User: The target is a PRD domain-containing protein from Clostridioides, possibly just one domain of it, and the binder is a nanobody.

Target sequence: MDTRIMMLYHTGMIDKSTKDYLIYVINQLEAKGFDKESDNMARMITHFAMAISRQQQGKVIDEMDSFLFEDIKNNENYEQAKNLWDEMNLKLSIEFNENEVRFMVLHLSTLIGDK

Starting nanobody: AVQLQASGGGFVQPGGSLRLSCAASGFLDRVPASGWFRQAPGKEREFVSAIRWGTGSAYYADSVKGRFTISRDNSKNTVYLQMNSLRAEDTATYYCARLSLYSDSSSSIPYLKLVWGQGTQVTVSS

Where do they meet?

Reply: At a mostly helical site. The nanobody's framework and its three binding loops, CDR1 to CDR3, cover target Thr3, Met7, His10, Thr11 and Met13, and CDR3 also reaches target Arg43, Thr46 and Phe103. Numbering is sequential along each chain and follows no antibody scheme. All structures and binding changes here are computed, not measured.

User: What does arginine in place of Ser106, in CDR3, do?

Reply: Predicted binding is stronger, and this variant becomes the running best. Serine has no lasting contact, while the longer arginine grazes target Leu68, Ile72 and Leu106. Binder Tyr111 gains a hydrogen bond to target Arg43 as binder Asp104 stops packing against it, so the benefit may be partly indirect.

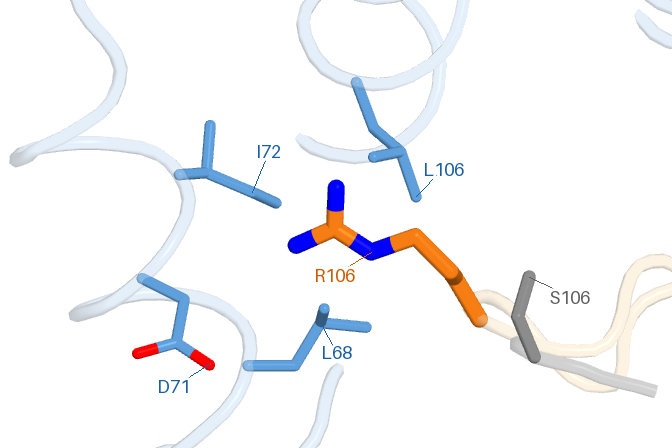
Arginine (orange) in place of Ser106 (gray) near target Leu68, Ile72 and Leu106 (blue), with the old binder laid onto the new pose. Here and below, any dashes link polar atoms that lie close in one sampled model; the description keeps to bonds found in a majority of the models.

User: How about tyrosine in place of Ala50, alanine in place of Pro110 and leucine in place of Tyr111?

Reply: The variant ranks far worse and is dropped. In the running best, CDR2's Ala50 rests against target Met7, while in CDR3 Pro110 brushes target His47 and Met50, and Tyr111 holds target Arg43. The variant cannot be placed reliably. Crowding at position 50 is plausible, but the edits' effects cannot be separated.

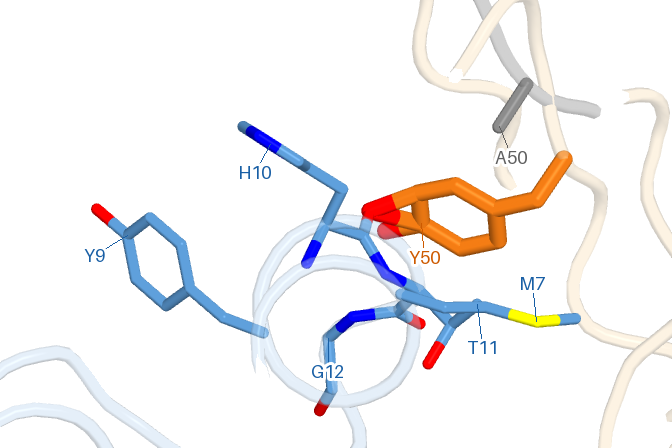
Tyrosine in place of Ala50, with target Met7, His10 and Thr11.

User: And glutamate in place of Leu114?

Reply: Predicted binding is far weaker, so leucine stays. This CDR3 residue lies against target Thr3, Arg4 and Met7. No dependable arrangement emerges with glutamate, whose charge probably suits this partly nonpolar patch poorly.

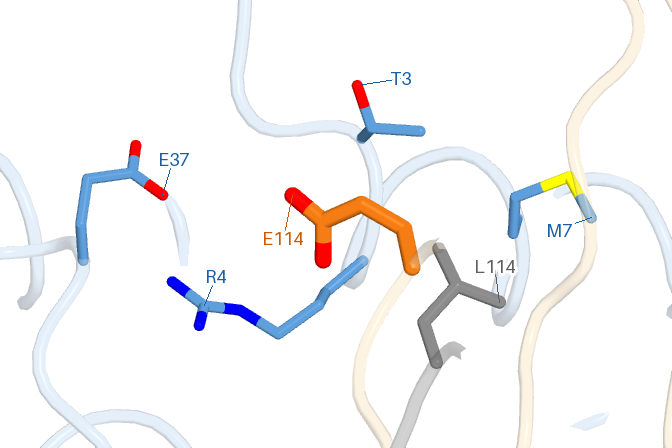
Glutamate in place of Leu114, with target Thr3, Arg4, Met7 and Glu37.

User: What about isoleucine in place of Ala33, in CDR1?

Reply: It underperforms badly in silico and is not kept. Alanine sits against target Thr11, and with isoleucine the binder's position becomes uncertain. A bulkier, branched side chain may be hard to accommodate in this particular design.

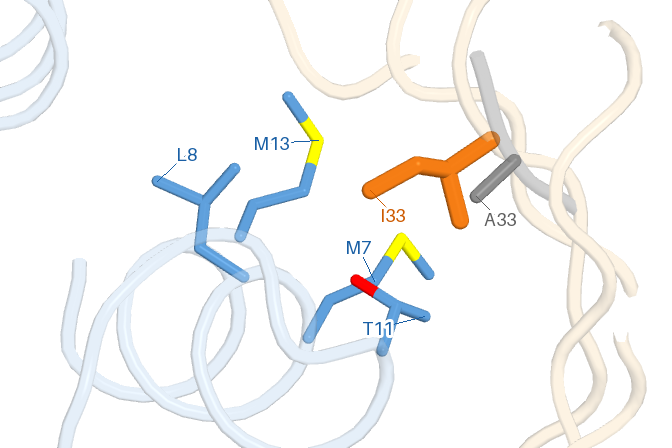
Isoleucine in place of Ala33, with target Met7, Leu8, Thr11 and Met13.

User: What happens with alanine in place of Ser107, in CDR3?

Reply: It ranks about the same, leaving the running best as it is. Serine leans on target Phe103, whereas alanine only skims target Leu68, Phe103 and Leu106. The hydroxyl seems to contribute little.

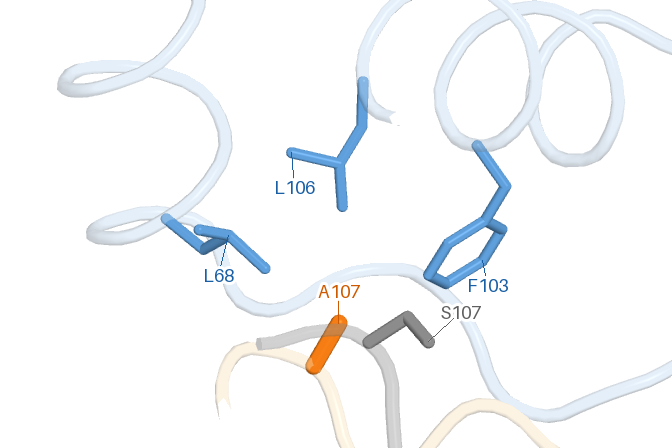
Alanine in place of Ser107, with target Leu68, Phe103 and Leu106.

User: And threonine in place of Leu114?

Reply: This variant is expected to be a far weaker binder and is set aside. Its placement is unreliable. Threonine is uncharged but shorter and more polar than leucine, which suggests that covering target Thr3, Arg4 and Met7 takes nonpolar reach.

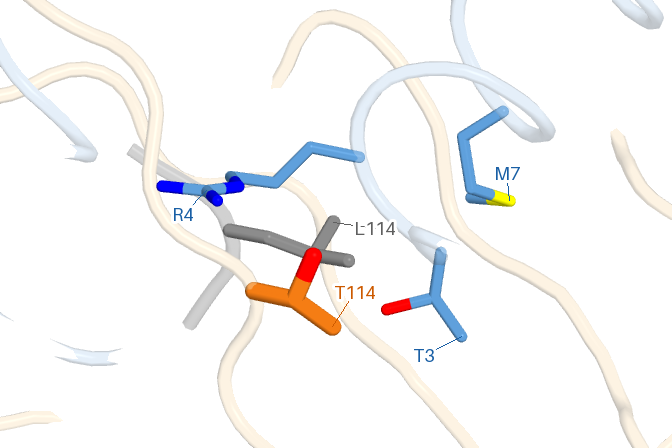
Threonine in place of Leu114, with target Thr3, Arg4 and Met7.

User: What of lysine in place of Tyr59, glutamine in place of Asp104 and histidine in place of Leu112?

Reply: Together they rank far worse, and none is kept. CDR2's Tyr59 covers target His10 and Thr11 and hydrogen-bonds to the latter's backbone. In CDR3, Asp104 grazes target His107, while Leu112 packs against target Thr46 and Met50. Losing aromatic and nonpolar packing could be costly, but there is no trustworthy structure, and no single edit can be blamed.

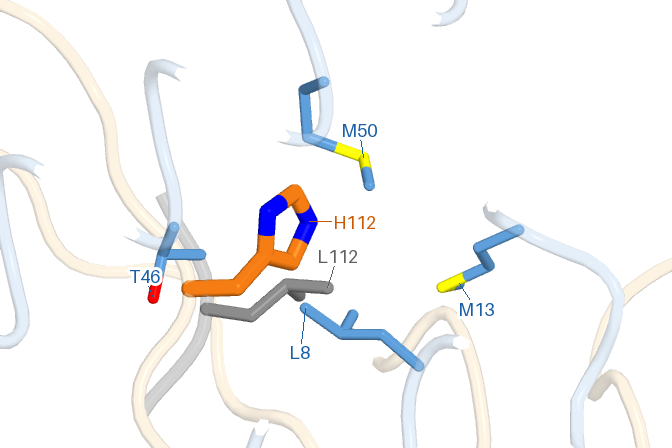
Histidine in place of Leu112, with target Leu8, Met13, Thr46 and Met50.

User: How about proline in place of Asp29, phenylalanine in place of Ser107 and tryptophan in place of Tyr111?

Reply: This variant outperforms the running best in silico, and all three edits carry forward. Position 29, in CDR1, has no stable contact either way. Phenylalanine trades serine's contact with target Phe103 for packing against target Leu106 and His107. Tryptophan gives up tyrosine's hydrogen bond but lies across target Ala42 as well as Arg43. Broader aromatic surfaces may help, though the credit belongs to the set.

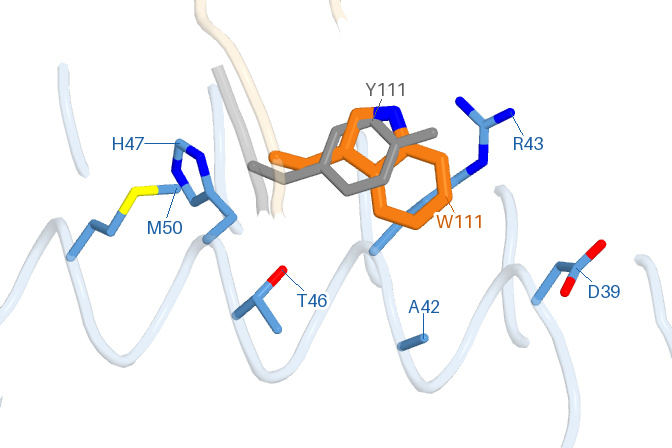
Tryptophan in place of Tyr111, with target Ala42, Arg43 and Thr46.

User: And glutamate in place of Phe107, aspartate in place of Ile109 and arginine in place of Leu112?

Reply: Predicted binding is far weaker, so the edits are discarded. Binder Phe107 packs against target Leu106 and His107, binder Ile109 against target His47 and Phe103, and binder Leu112 against target Thr46 and Met50. The variant finds no convincing fit, perhaps because burying charges strips away their water without enough compensation.

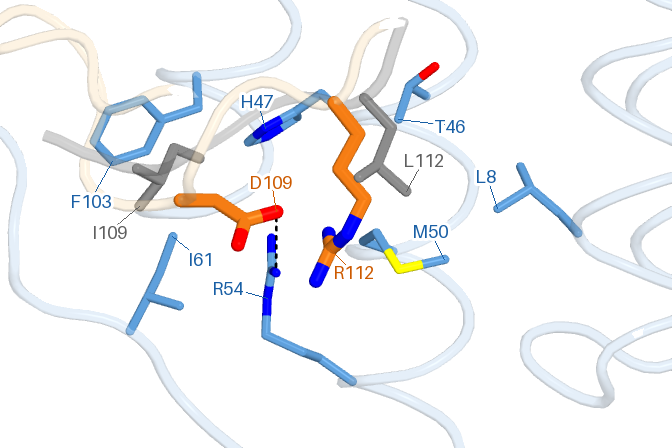
Arginine in place of Leu112 and aspartate in place of Ile109, with target Thr46, His47, Met50 and Phe103.

User: What does isoleucine in place of Ala33 do in the present running best?

Reply: This time predicted binding is essentially unchanged, and alanine stays. Isoleucine keeps the contact with target Thr11 and adds Met7, Leu8 and Met13. However, binder Ala50 and Leu114 lose target Met7, and binder Leu99 shifts from target Met13 to Arg4. Gains and losses seem to cancel, and the contrast with the earlier variant suggests that an edit's effect depends on the surrounding sequence.

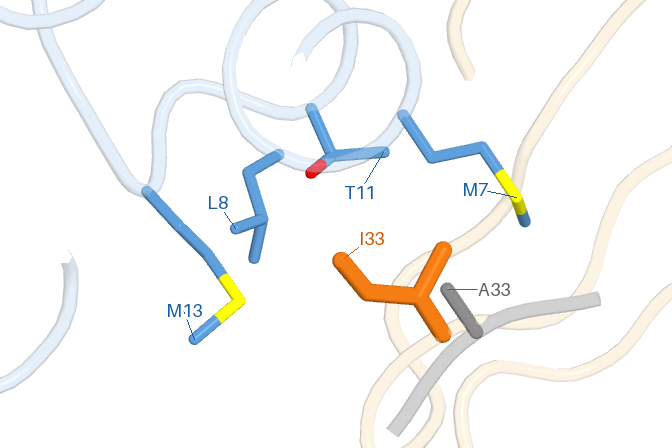
Isoleucine in place of Ala33, with target Met7, Leu8, Thr11 and Met13.

User: How about leucine in place of Trp111?

Reply: It ranks worse, so tryptophan remains. Leucine still meets target Arg43 but loses target Ala42, suggesting that the broad ring covers this stretch of helix better.

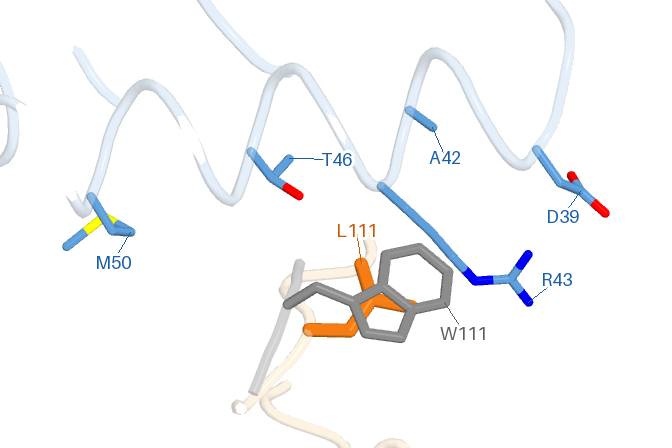
Leucine in place of Trp111, with target Ala42, Arg43 and Thr46.

User: And tyrosine in place of Phe107?

Reply: The two perform about equally in silico, and phenylalanine is retained. The ring moves from target Leu106 and His107 to Leu68, and binder Asp104 loses its salt bridge to target Arg43. Either aromatic residue appears acceptable.

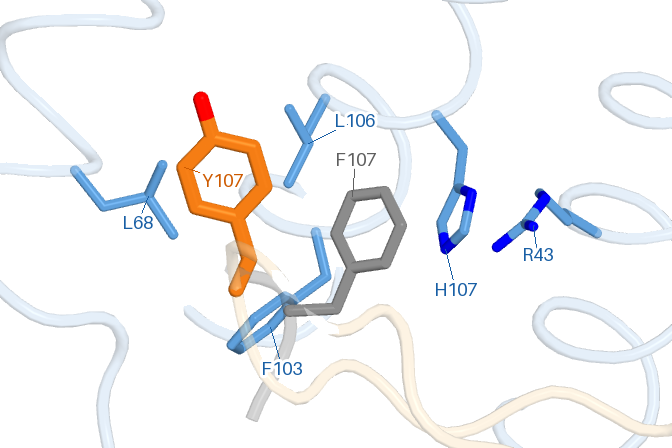
Tyrosine in place of Phe107, with target Leu68, Leu106 and His107.

User: What about isoleucine in place of Ser103, in CDR3?

Reply: The variant is expected to be a stronger binder and becomes the running best. Neither residue touches the target consistently. Elsewhere, binder Arg106 gains a hydrogen bond to target Asn40 but also approaches the like-charged target Arg43. These contacts do not clearly explain the gain.

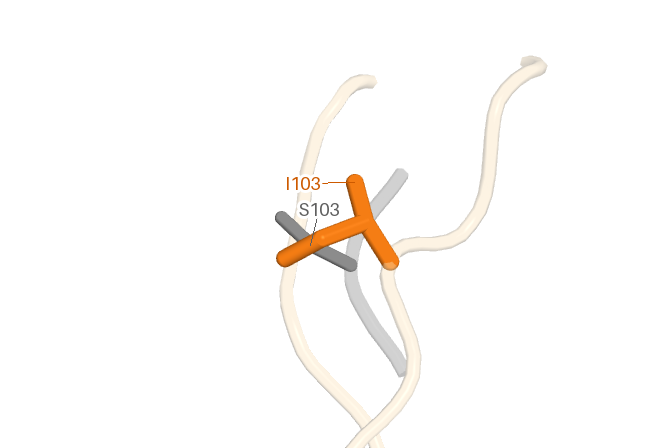
Isoleucine in place of Ser103, with no target residue near enough to draw.

User: How does glutamate in place of Leu114 fare in this design?

Reply: It again ranks far worse and is rejected. Glutamate hydrogen-bonds to target Thr3 and the backbone of target Arg4, and forms a salt bridge with that arginine. Yet it loses leucine's contact with target Met7 and sits near the acidic target Asp2 and Glu37. Binder Ala50, Leu99 and Arg106 also lose their contacts with target Met7, Met13 and Asn40, respectively. Repulsion and lost packing probably outweigh the new polar bonds.

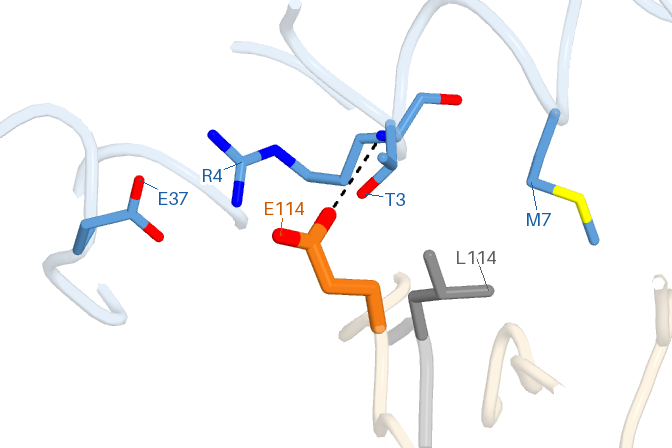
Glutamate in place of Leu114, with target Thr3, Arg4, Met7 and Glu37.

User: And leucine in place of Pro32, in CDR1?

Reply: Predicted binding is stronger, and the edit joins the running best. Both residues rest on target Met13, and binder Ile109 now also meets target His107. Leucine may fit the methionine better, or removing the rigid proline may let the loop settle differently.

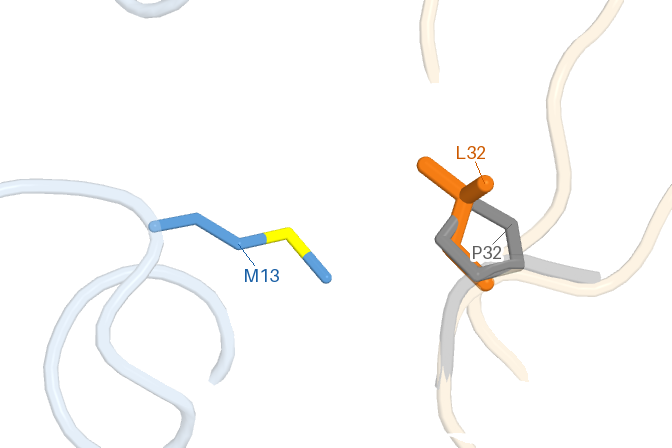
Leucine in place of Pro32, with target Met13.

User: What about glutamate in place of Ala50, tyrosine in place of Asp104 and tyrosine in place of Phe107?

Reply: This variant underperforms by a wide margin in silico and is dropped. Beforehand, binder Ala50 touches target Met7, binder Asp104 forms a salt bridge with target Arg43, and binder Phe107 covers target Leu68, Leu106 and Thr110. Afterward, the arrangement is too uncertain to read. Tyrosine alone at position 107 is tolerated in an earlier design, so suspicion falls on the new charge beside target Met7 or the removed salt bridge.

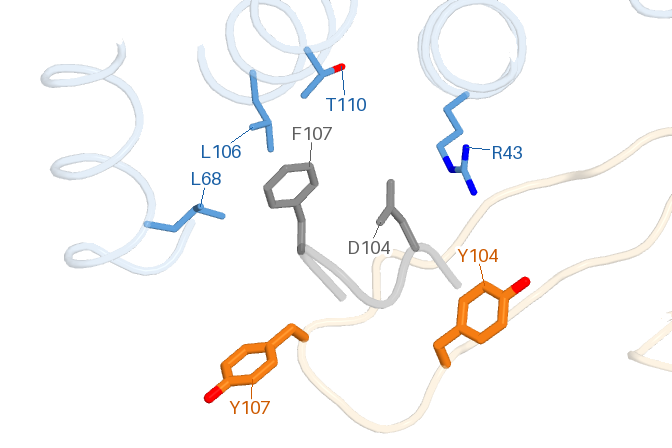
Tyrosines in place of Phe107 and Asp104, with target Arg43, Leu68, Leu106 and Thr110, the variant laid onto the earlier design's pose.

User: Which design is best overall?

Reply: The one carrying Pro29, Leu32, Ile103, Arg106, Phe107 and Trp111. It ranks far better than the starting nanobody, and its interface is predicted with confidence.

Final nanobody: AVQLQASGGGFVQPGGSLRLSCAASGFLPRVLASGWFRQAPGKEREFVSAIRWGTGSAYYADSVKGRFTISRDNSKNTVYLQMNSLRAEDTATYYCARLSLYIDSRFSIPWLKLVWGQGTQVTVSS

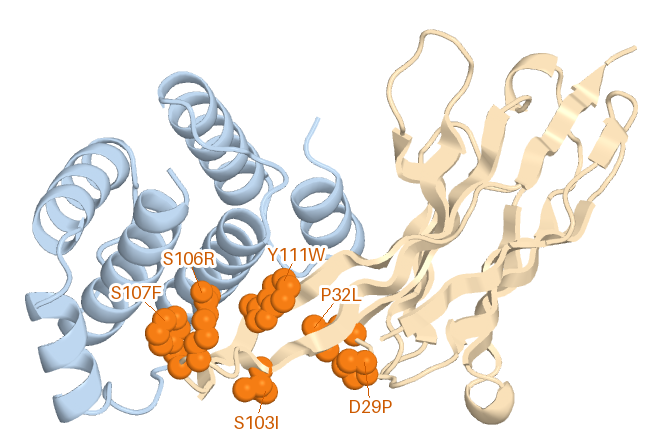
The final complex, with the target pale blue, the binder pale orange and side chains that differ from the start as orange spheres.

User: What does this target want from a binder?

Reply: The predictions favor broad nonpolar packing, supported by hydrogen bonds. Along the target stretch from Thr3 to Met13, that means binder leucines at 32 and especially 114, alongside Ala50, Leu99 and the framework aromatics Phe37, Phe47 and Trp116. Binder Arg52 and Tyr59 hydrogen-bond to the backbone of target Thr11. Apart from positions 32 and 114, these roles are inferred from contacts, without isolated edits.

Across the remaining helices, they favor binder tryptophan at 111 over target Ala42 and Arg43, and probably an aromatic at binder position 107 and nonpolar residues at 109 and 112. Binder Asp104 and Arg106 supply polar links to target Arg43 and Asn40, while binder Ile103 helps without direct contact.

They disfavor glutamate or threonine at 114 and leucine at 111, and added bulk at 33 is neutral at best. Combinations that put bulk or charge at 50, or charges at 107, 109 and 112, also fare poorly. Above all, they favor preserving the nonpolar cover over target Met7, even when a new salt bridge is on offer.